# Designing a minibinder for a RidA family protein

The target is a RidA family protein from Streptomyces laurentii.

Target sequence: MTAKISRINPERLHQTPGYHHITVVEAGRTAYLAGQCPLDQEGGLVGPDSVDAQLDQIVANALTALAAVGARPEHVVRSVIYVRSDDRDVLGAAWARLTASALGPAFTSASTLLGVAQLGFSGQLAEVDLTVALPD

Starting binder: RSREEYIREEVRRYQRNIEVVKEAAEEIIERAEESGDEEDLRDAKDWAEKALNAARQKLEDFLRKYQ

Modelled complex:
């Protein structure tokens, strides 16, 4: 039995590009994923200087983490997307690539997209933080 | 690095990502089958189909760029 998740866009708030202003979760187990970084299994950076390659690796890592707890992207109830850039077009392209990916349903719930000056690993251009309402 | 080597390396990366999606899909479908929840199994299979199509489309788009 999956957790009951409601996604709400009040009419008096602006239209969104796929996320919802409000995501409501009924009681159940919650998983807080660590921010997913563009590192391979050995901790090596994948795709130096390529936001697209790094986002693809993040998607792969996030799917691995979701599968480990028996969840799908549709069970994600909160996401935060960090992109190391002050260029709005780079942020928009990152959003487009993530929403078109296998992880895409994760970005239909409450979401935040940020440009940041730095991330924690050398050469890191993106990071994705997910909160999951676990199915039972 | 030659153009051919770059293309080969990128193709390998896309193929590996497709394999990760396959592995996640198999695990998720297996767990949904074990639960006995028919609606959850249908949703898991629907997600898996769309996810694999999306991953394969990225490889196709890359190859088309380098025709």
């Amino acid at each position: 039995m999956t957790a009951k998740i409601s996604r709400i866009n009040p009419e008096r708030l602006h239209q969104t590009p796929g996320y919802h202003h409000i995501t409501v979760v009924e009681a159940g187990r919650t998983a807080y994923l660590a921010g997913q970084c563009p590192l391979d299994q050995e901790g090596g950076l994948v795709g130096p200087d390529s936001v697209d390659a790094q986002l693809d690796q993040i998607v792969a890592n996030a799917l691995t983490a979701l599968a480990a707890v028996g969840a799908r992207p549709e069970h994600v109830v909160r996401s935060v997307i960090y992109v190391r850039s002050d260029d709005r077009d780079v942020l928009g392209a990152a959003w487009a690539r993530l929403t078109a990916s296998a992880l895409g349903p994760a970005f239909t719930s409450a979401s935040t997209l940020l440009g940041v000056a730095q991330l924690g690993f050398s050469g890191q251009l993106a990071e994705v933080d997910l909160t999951v309402a676990l199915p039972d | 690095r030659s153009r051919e080597e770059y293309i080969r390396e990128e193709v390998r990366r896309y193929q590996r990502n497709i394999e990760v999606v396959k592995e996640a899909a198999e695990e998720i479908i297996e767990r949904a089958e074990e639960s006995g929840d028919e609606e959850d199994l249908r949703d898991a299979k629907d997600w898996a189909e769309k996810a694999l199509n999306a991953a394969r489309q990225k490889l196709e788009d890359f190859l088309r760029k380098y025709q």

Every structure and outcome here is a computed prediction, and none comes from a laboratory measurement.

## Round 1: E27R/D37K

Binder E27, in the first helix, rests against target A67, while D37, in the binder's loop, hydrogen-bonds to the backbone of target M1. Does E27R/D37K hold the target more firmly than the starting design does?

Prediction: No, far less firmly.

The variant finds no reliable placement. Two acids become bases, which may be unwelcome near target R72, but neither edit can be blamed individually. The starting design remains the parent sequence, the best so far.

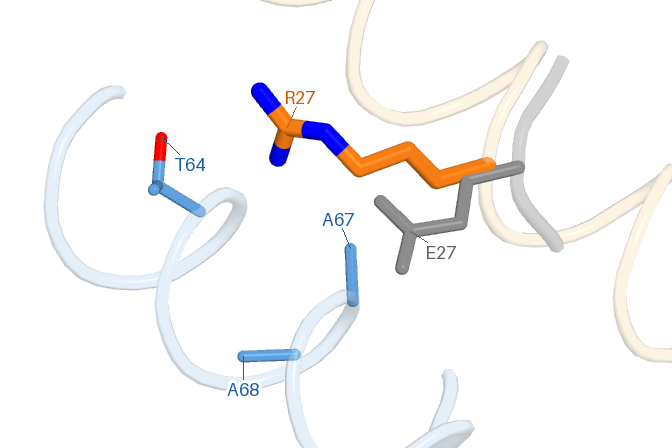
E27R near target T64, A67 and A68, with the old side chain gray, the new one orange and target residues blue. In every panel, a dashed line is a polar contact in that particular model; some don't hold up in repeat predictions, and the text doesn't count them.

## Round 2: I28V

Binder I28, in the first helix, lies against target A67 and R72. Is binding enhanced by I28V?

Prediction: No, it is essentially unaltered.

Valine keeps both contacts, suggesting that isoleucine's extra carbon is dispensable. Binder D37 loses its hydrogen bond to target M1 at little apparent cost. The edit is set aside.

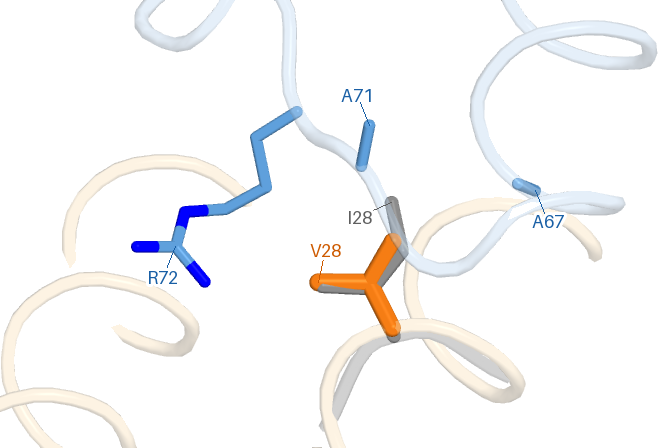
I28V with target A67, A71 and R72.

## Round 3: E27F

Binder E27 sets an acidic side chain against the methyl group of target A67. Is the E27F variant a weaker or stronger partner?

Prediction: Weaker, it appears.

The ring touches target A67 and A68, but binder R31 loses its hydrogen bond to the A68 backbone. Phenylalanine may be too bulky for this spot. The parent sequence stands.

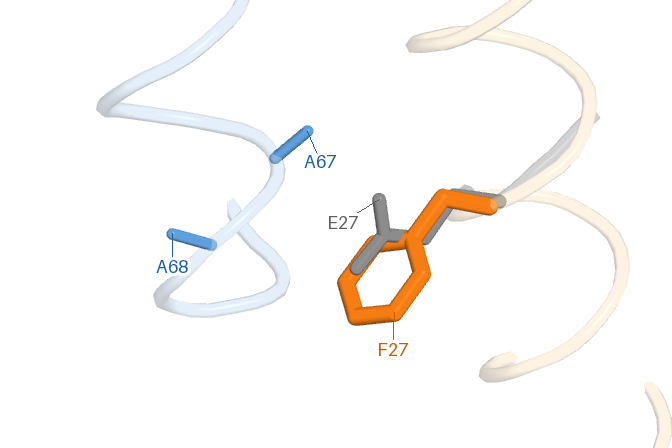
E27F beside target A67 and A68.

## Round 4: A51G

Binder A51, in the second helix, presses against A102 in a target loop. Does A51G improve complementarity at the interface?

Prediction: Yes, binding improves greatly.

Glycine only grazes A102, but binder V21 now reaches that residue, and binder A54 meets target S101. Glycine usually costs a helix some stability, yet removing the methyl group seems to let the surfaces settle closer. A51G joins the parent sequence.

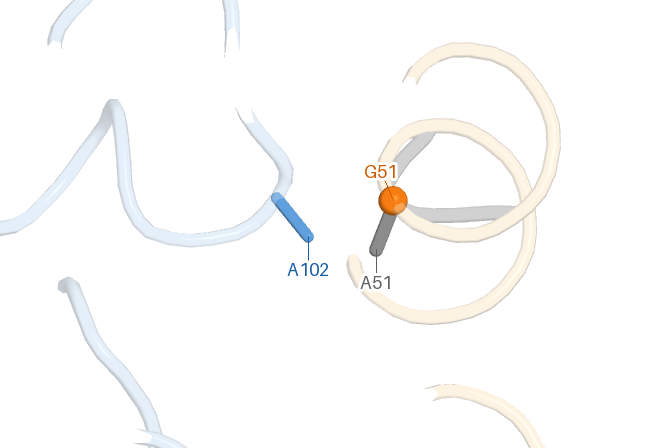
A51G facing target A102.

## Round 5: R13L

Binder R13, in the first helix, touches target A53 and forms a salt bridge with D56, though it also lies near the positive R97. Good or bad for binding: R13L?

Prediction: Very bad.

No dependable bound arrangement emerges. Leucine cannot pair with target D56, and that bridge probably outweighs any repulsion from R97. The parent sequence keeps R13.

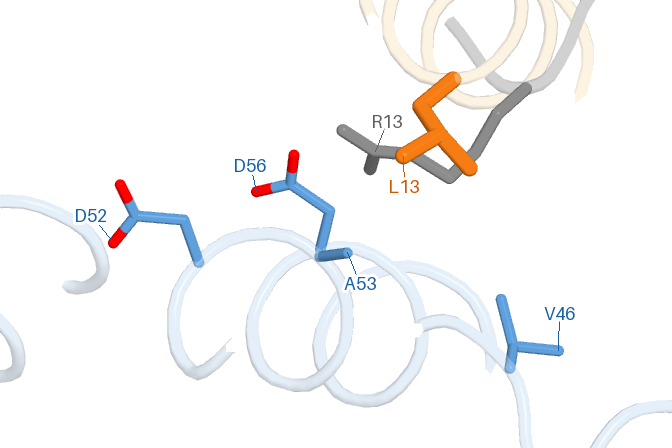
R13L among target V46, D52, A53 and D56.

## Round 6: R13K

R13K puts a different positive side chain where the binder meets target A53 and D56. Does it leave the target bound more firmly than the parent sequence does?

Prediction: No, far less firmly.

The binder's position again becomes uncertain, so charge alone seems insufficient. Arginine reaches farther than lysine, and its flat guanidinium group can engage both oxygens of a carboxylate, which may matter at target D56. R13 stays.

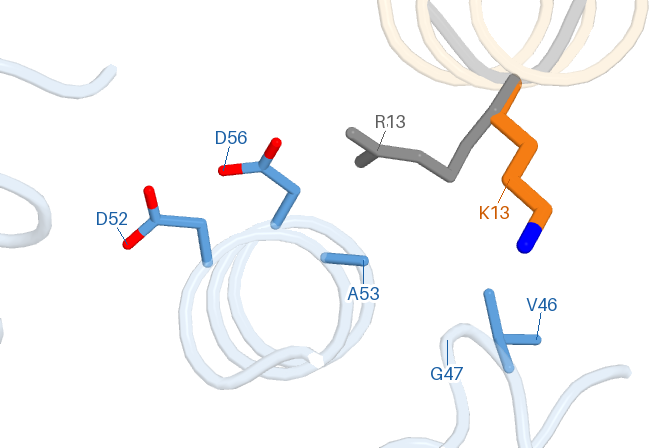
R13K, with the variant laid onto the earlier design's pose, near target V46, G47, D52, A53 and D56.

## Round 7: E27I/I28V

Binder E27 and I28 both touch target A67, and I28 also meets R72. Is binding enhanced by E27I/I28V?

Prediction: Yes, it is enhanced.

The new side chains keep the same partners. Isoleucine plausibly offers A67 a nonpolar surface without the bulk of a ring. Since I28V alone was neutral, E27I is the likelier contributor, although that test preceded A51G and E27I is never tried alone. Both edits enter the parent sequence.

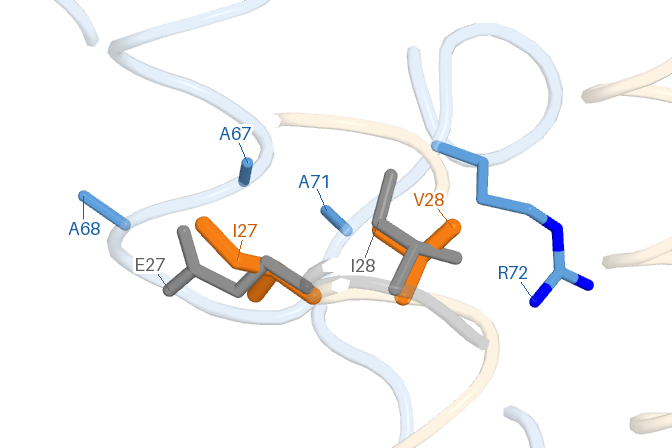
E27I/I28V with target A67, A68, A71 and R72.

## Round 8: Y14K/N17Y

In the binder's first helix, Y14 brushes target D56 and R97, while N17 brushes D56, Q57 and A60. Is Y14K/N17Y a weaker or stronger partner?

Prediction: Much weaker, it appears.

K14 makes no lasting contact, and Y17 reaches target V59. Binder R13 picks up target V46, but along the second helix A54 leaves target S101, and K58 stops packing against R97 while its like charge sits nearby. The larger residue at 17 may displace the binder, though the loss of Y14 could also matter. Neither edit is kept.

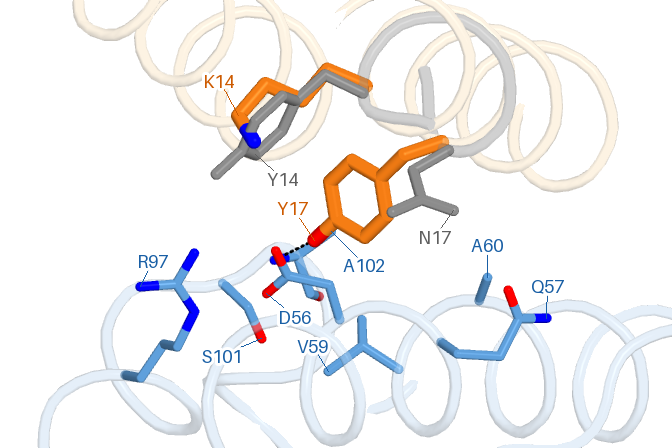
Y14K/N17Y with target D56, Q57, V59, A60, R97, S101 and A102.

## Round 9: R12A

Binder R12, in the first helix, has no persistent contact with the target. Does R12A improve the fit between the proteins?

Prediction: No, binding is about the same.

Alanine makes no lasting contact either, as expected for a position outside the interface. Binder K58 now has its charge near target R97, without evident effect. The parent sequence is unchanged.

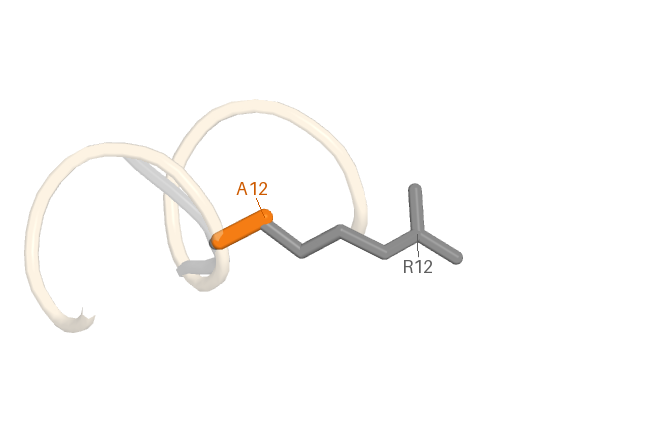
R12A, with no target residue close enough to be drawn.

## Round 10: A24Y/K58A

Binder A24, in the first helix, lightly touches target L63 and A67. Binder K58, in the second, lies against target D56 and R97. Good or bad for binding: A24Y/K58A?

Prediction: Very bad.

The complex has no convincing arrangement. Tyrosine may not fit where alanine already reaches the target, and trimming K58 removes a side chain that packed at the interface. These effects cannot be separated, and both edits are dropped.

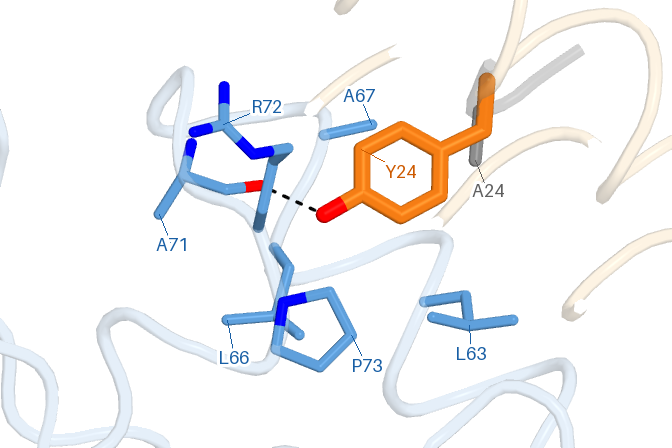
A24Y near target L63, L66, A67, A71, R72 and P73.

## Round 11: N17H/W47Y

Binder N17 skims target D56, Q57 and A60. Binder W47, in the second helix, nestles against target L63, R72 and P73 and hydrogen-bonds to the A102 backbone. Does N17H/W47Y grip the target more firmly than the parent sequence does?

Prediction: No, far less firmly.

The binder cannot be placed with confidence. Tyrosine is unlikely to reproduce both the broad surface and the hydrogen-bond geometry of tryptophan. However, this is also the second setback involving a ring at 17, so either edit could be responsible. Neither is carried forward.

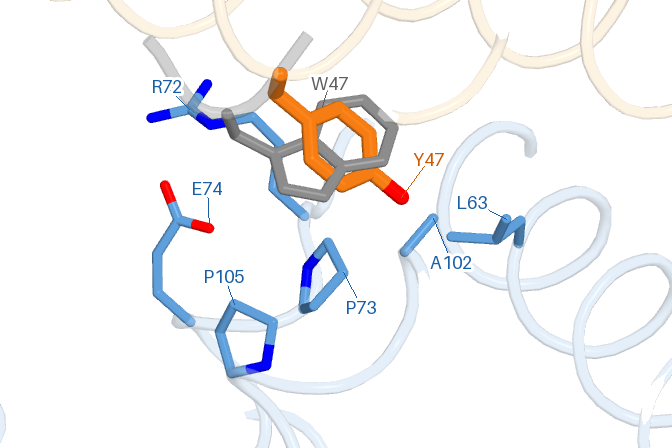
W47Y with target L63, R72, P73, E74, A102 and P105.

## Round 12: D37W

In the parent sequence, the binder's loop residue D37 makes only glancing contact with target M1. Is binding enhanced by D37W?

Prediction: No, it is greatly diminished.

Tryptophan does lie against M1, so the contacts do not explain the loss. Aspartate may help shape the turn between the binder's helices, which would also fit the result of E27R/D37K. D37 stays.

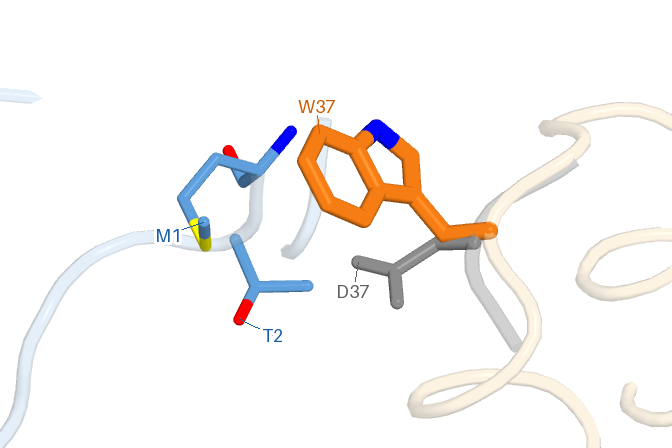
D37W beside target M1 and T2.

## Round 13: R31K

Binder R31, late in the first helix, rests on G70 in a target loop. Is the R31K variant a weaker or stronger partner?

Prediction: Apparently neither.

Lysine keeps the G70 contact, and binder K58 again sits near the like charge of target R97. Unlike position 13, this site seems content with either long, basic side chain. The parent sequence retains R31.

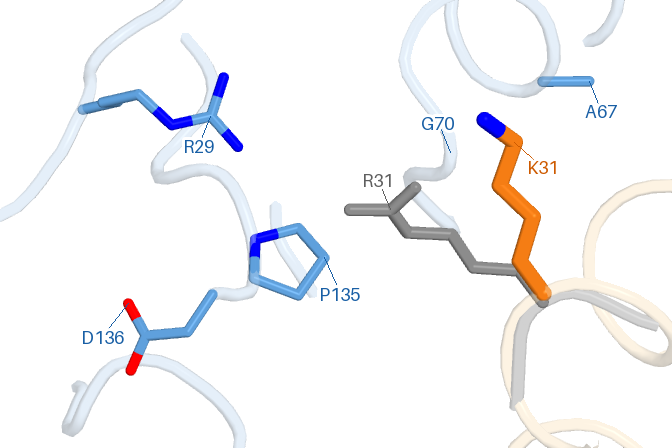
R31K with target R29, A67, G70, P135 and D136.

## Round 14: K58F

Binder K58 lies between opposite charges, touching target D56 and R97. Does K58F improve complementarity at the interface?

Prediction: Yes, binding improves.

Phenylalanine gives up D56 and settles against target R97, A100 and S101. An uncharged ring can lie along arginine without repelling it and cover the neighboring alanine, which probably explains the gain. K58F joins the parent sequence.

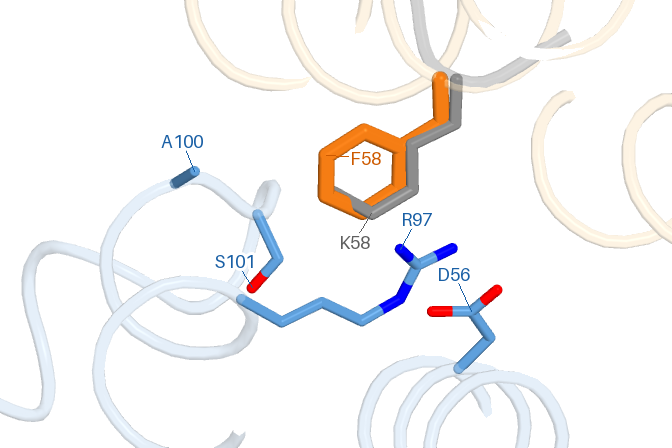
K58F with target D56, R97, A100 and S101.

## Round 15: F58Y

Binder F58 now covers target R97, A100 and S101. Good or bad for binding: F58Y?

Prediction: Bad.

Tyrosine hydrogen-bonds to the R97 backbone and still touches R97 and S101, but loses A100. Accommodating the hydroxyl may pull the ring away from that nonpolar contact, so a new hydrogen bond need not be a net gain. F58 stays.

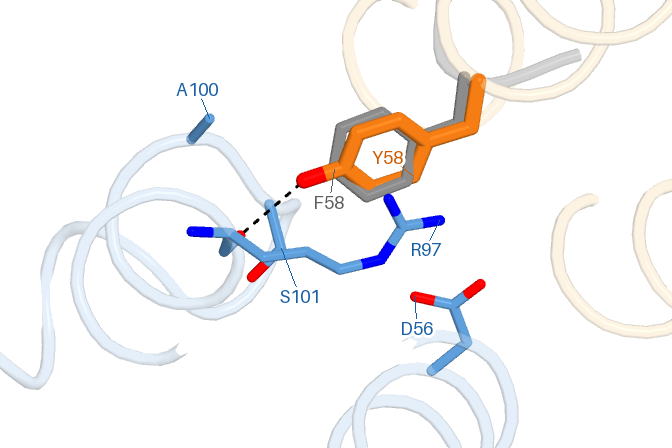
F58Y with target D56, R97, A100 and S101.

## Round 16: R13F

Binder R13 lies against target A53 and D56, bridging to D56 with R97 nearby. Does R13F leave the target bound more firmly than the parent sequence does?

Prediction: No, far less firmly.

The ring touches target V46 and D56 but cannot form the salt bridge. Farther along the helix, binder V28 loses target A67. As with leucine and lysine, the likely problem is the missing guanidinium group. The edit is not kept.

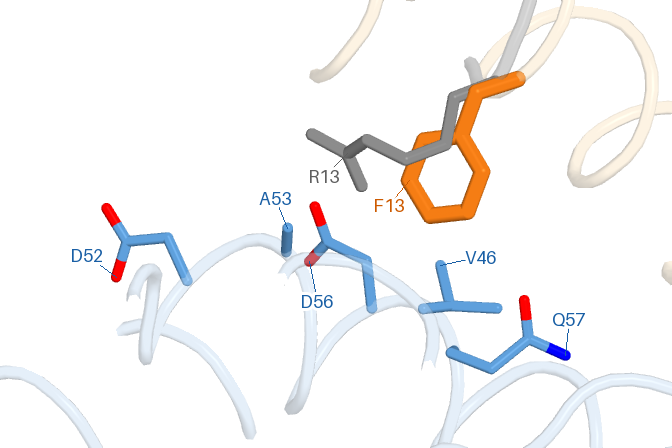
R13F among target V46, D52, A53, D56 and Q57.

## The resulting design

The best design overall carries E27I/I28V/A51G/K58F. It is predicted to bind far better than the starting design, with a confidently modelled interface.

Final binder: RSREEYIREEVRRYQRNIEVVKEAAEIVIERAEESGDEEDLRDAKDWAEKGLNAARQFLEDFLRKYQ

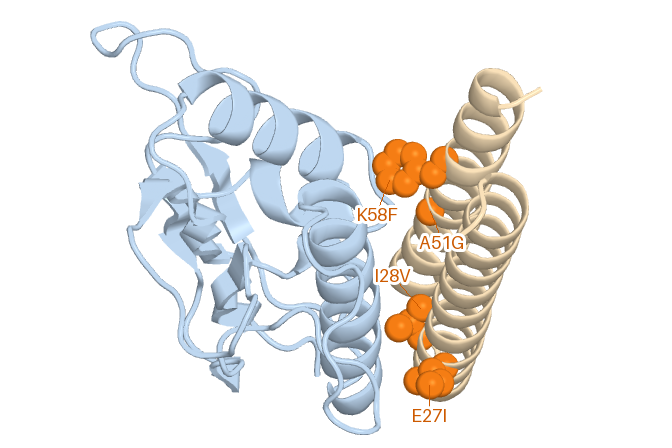
The whole final complex, with the target pale blue, the binder pale orange and side chains that differ from the start as orange spheres.

## What does this target want from a binder?

On the binder's first helix, the predictions favor arginine at 13, paired with target D56. Leucine, lysine and phenylalanine all fare far worse there. They also favor modest nonpolar side chains: V20 against target A60, V21 against A102, A24 against L63, and I27 and V28 around A67. Position 28 tolerates valine or isoleucine, 31 accepts arginine or lysine, and 12 can be trimmed to alanine.

On the second helix, the predictions favor glycine at 51, apparently making room for target A102, and phenylalanine at 58, over target R97, A100 and S101. Binder W47 spans target L63, R72 and P73, D40 forms a salt bridge with R72, and Y14, back on the first helix, hydrogen-bonds to R97. These three look worth preserving, although none is changed in isolation.

The predictions disfavor phenylalanine at 27, tyrosine in place of phenylalanine at 58, and tryptophan in place of the loop's D37. Rings at 17 or 24 and added positive charge at 27 and 37 also look risky, though that evidence comes only from paired edits.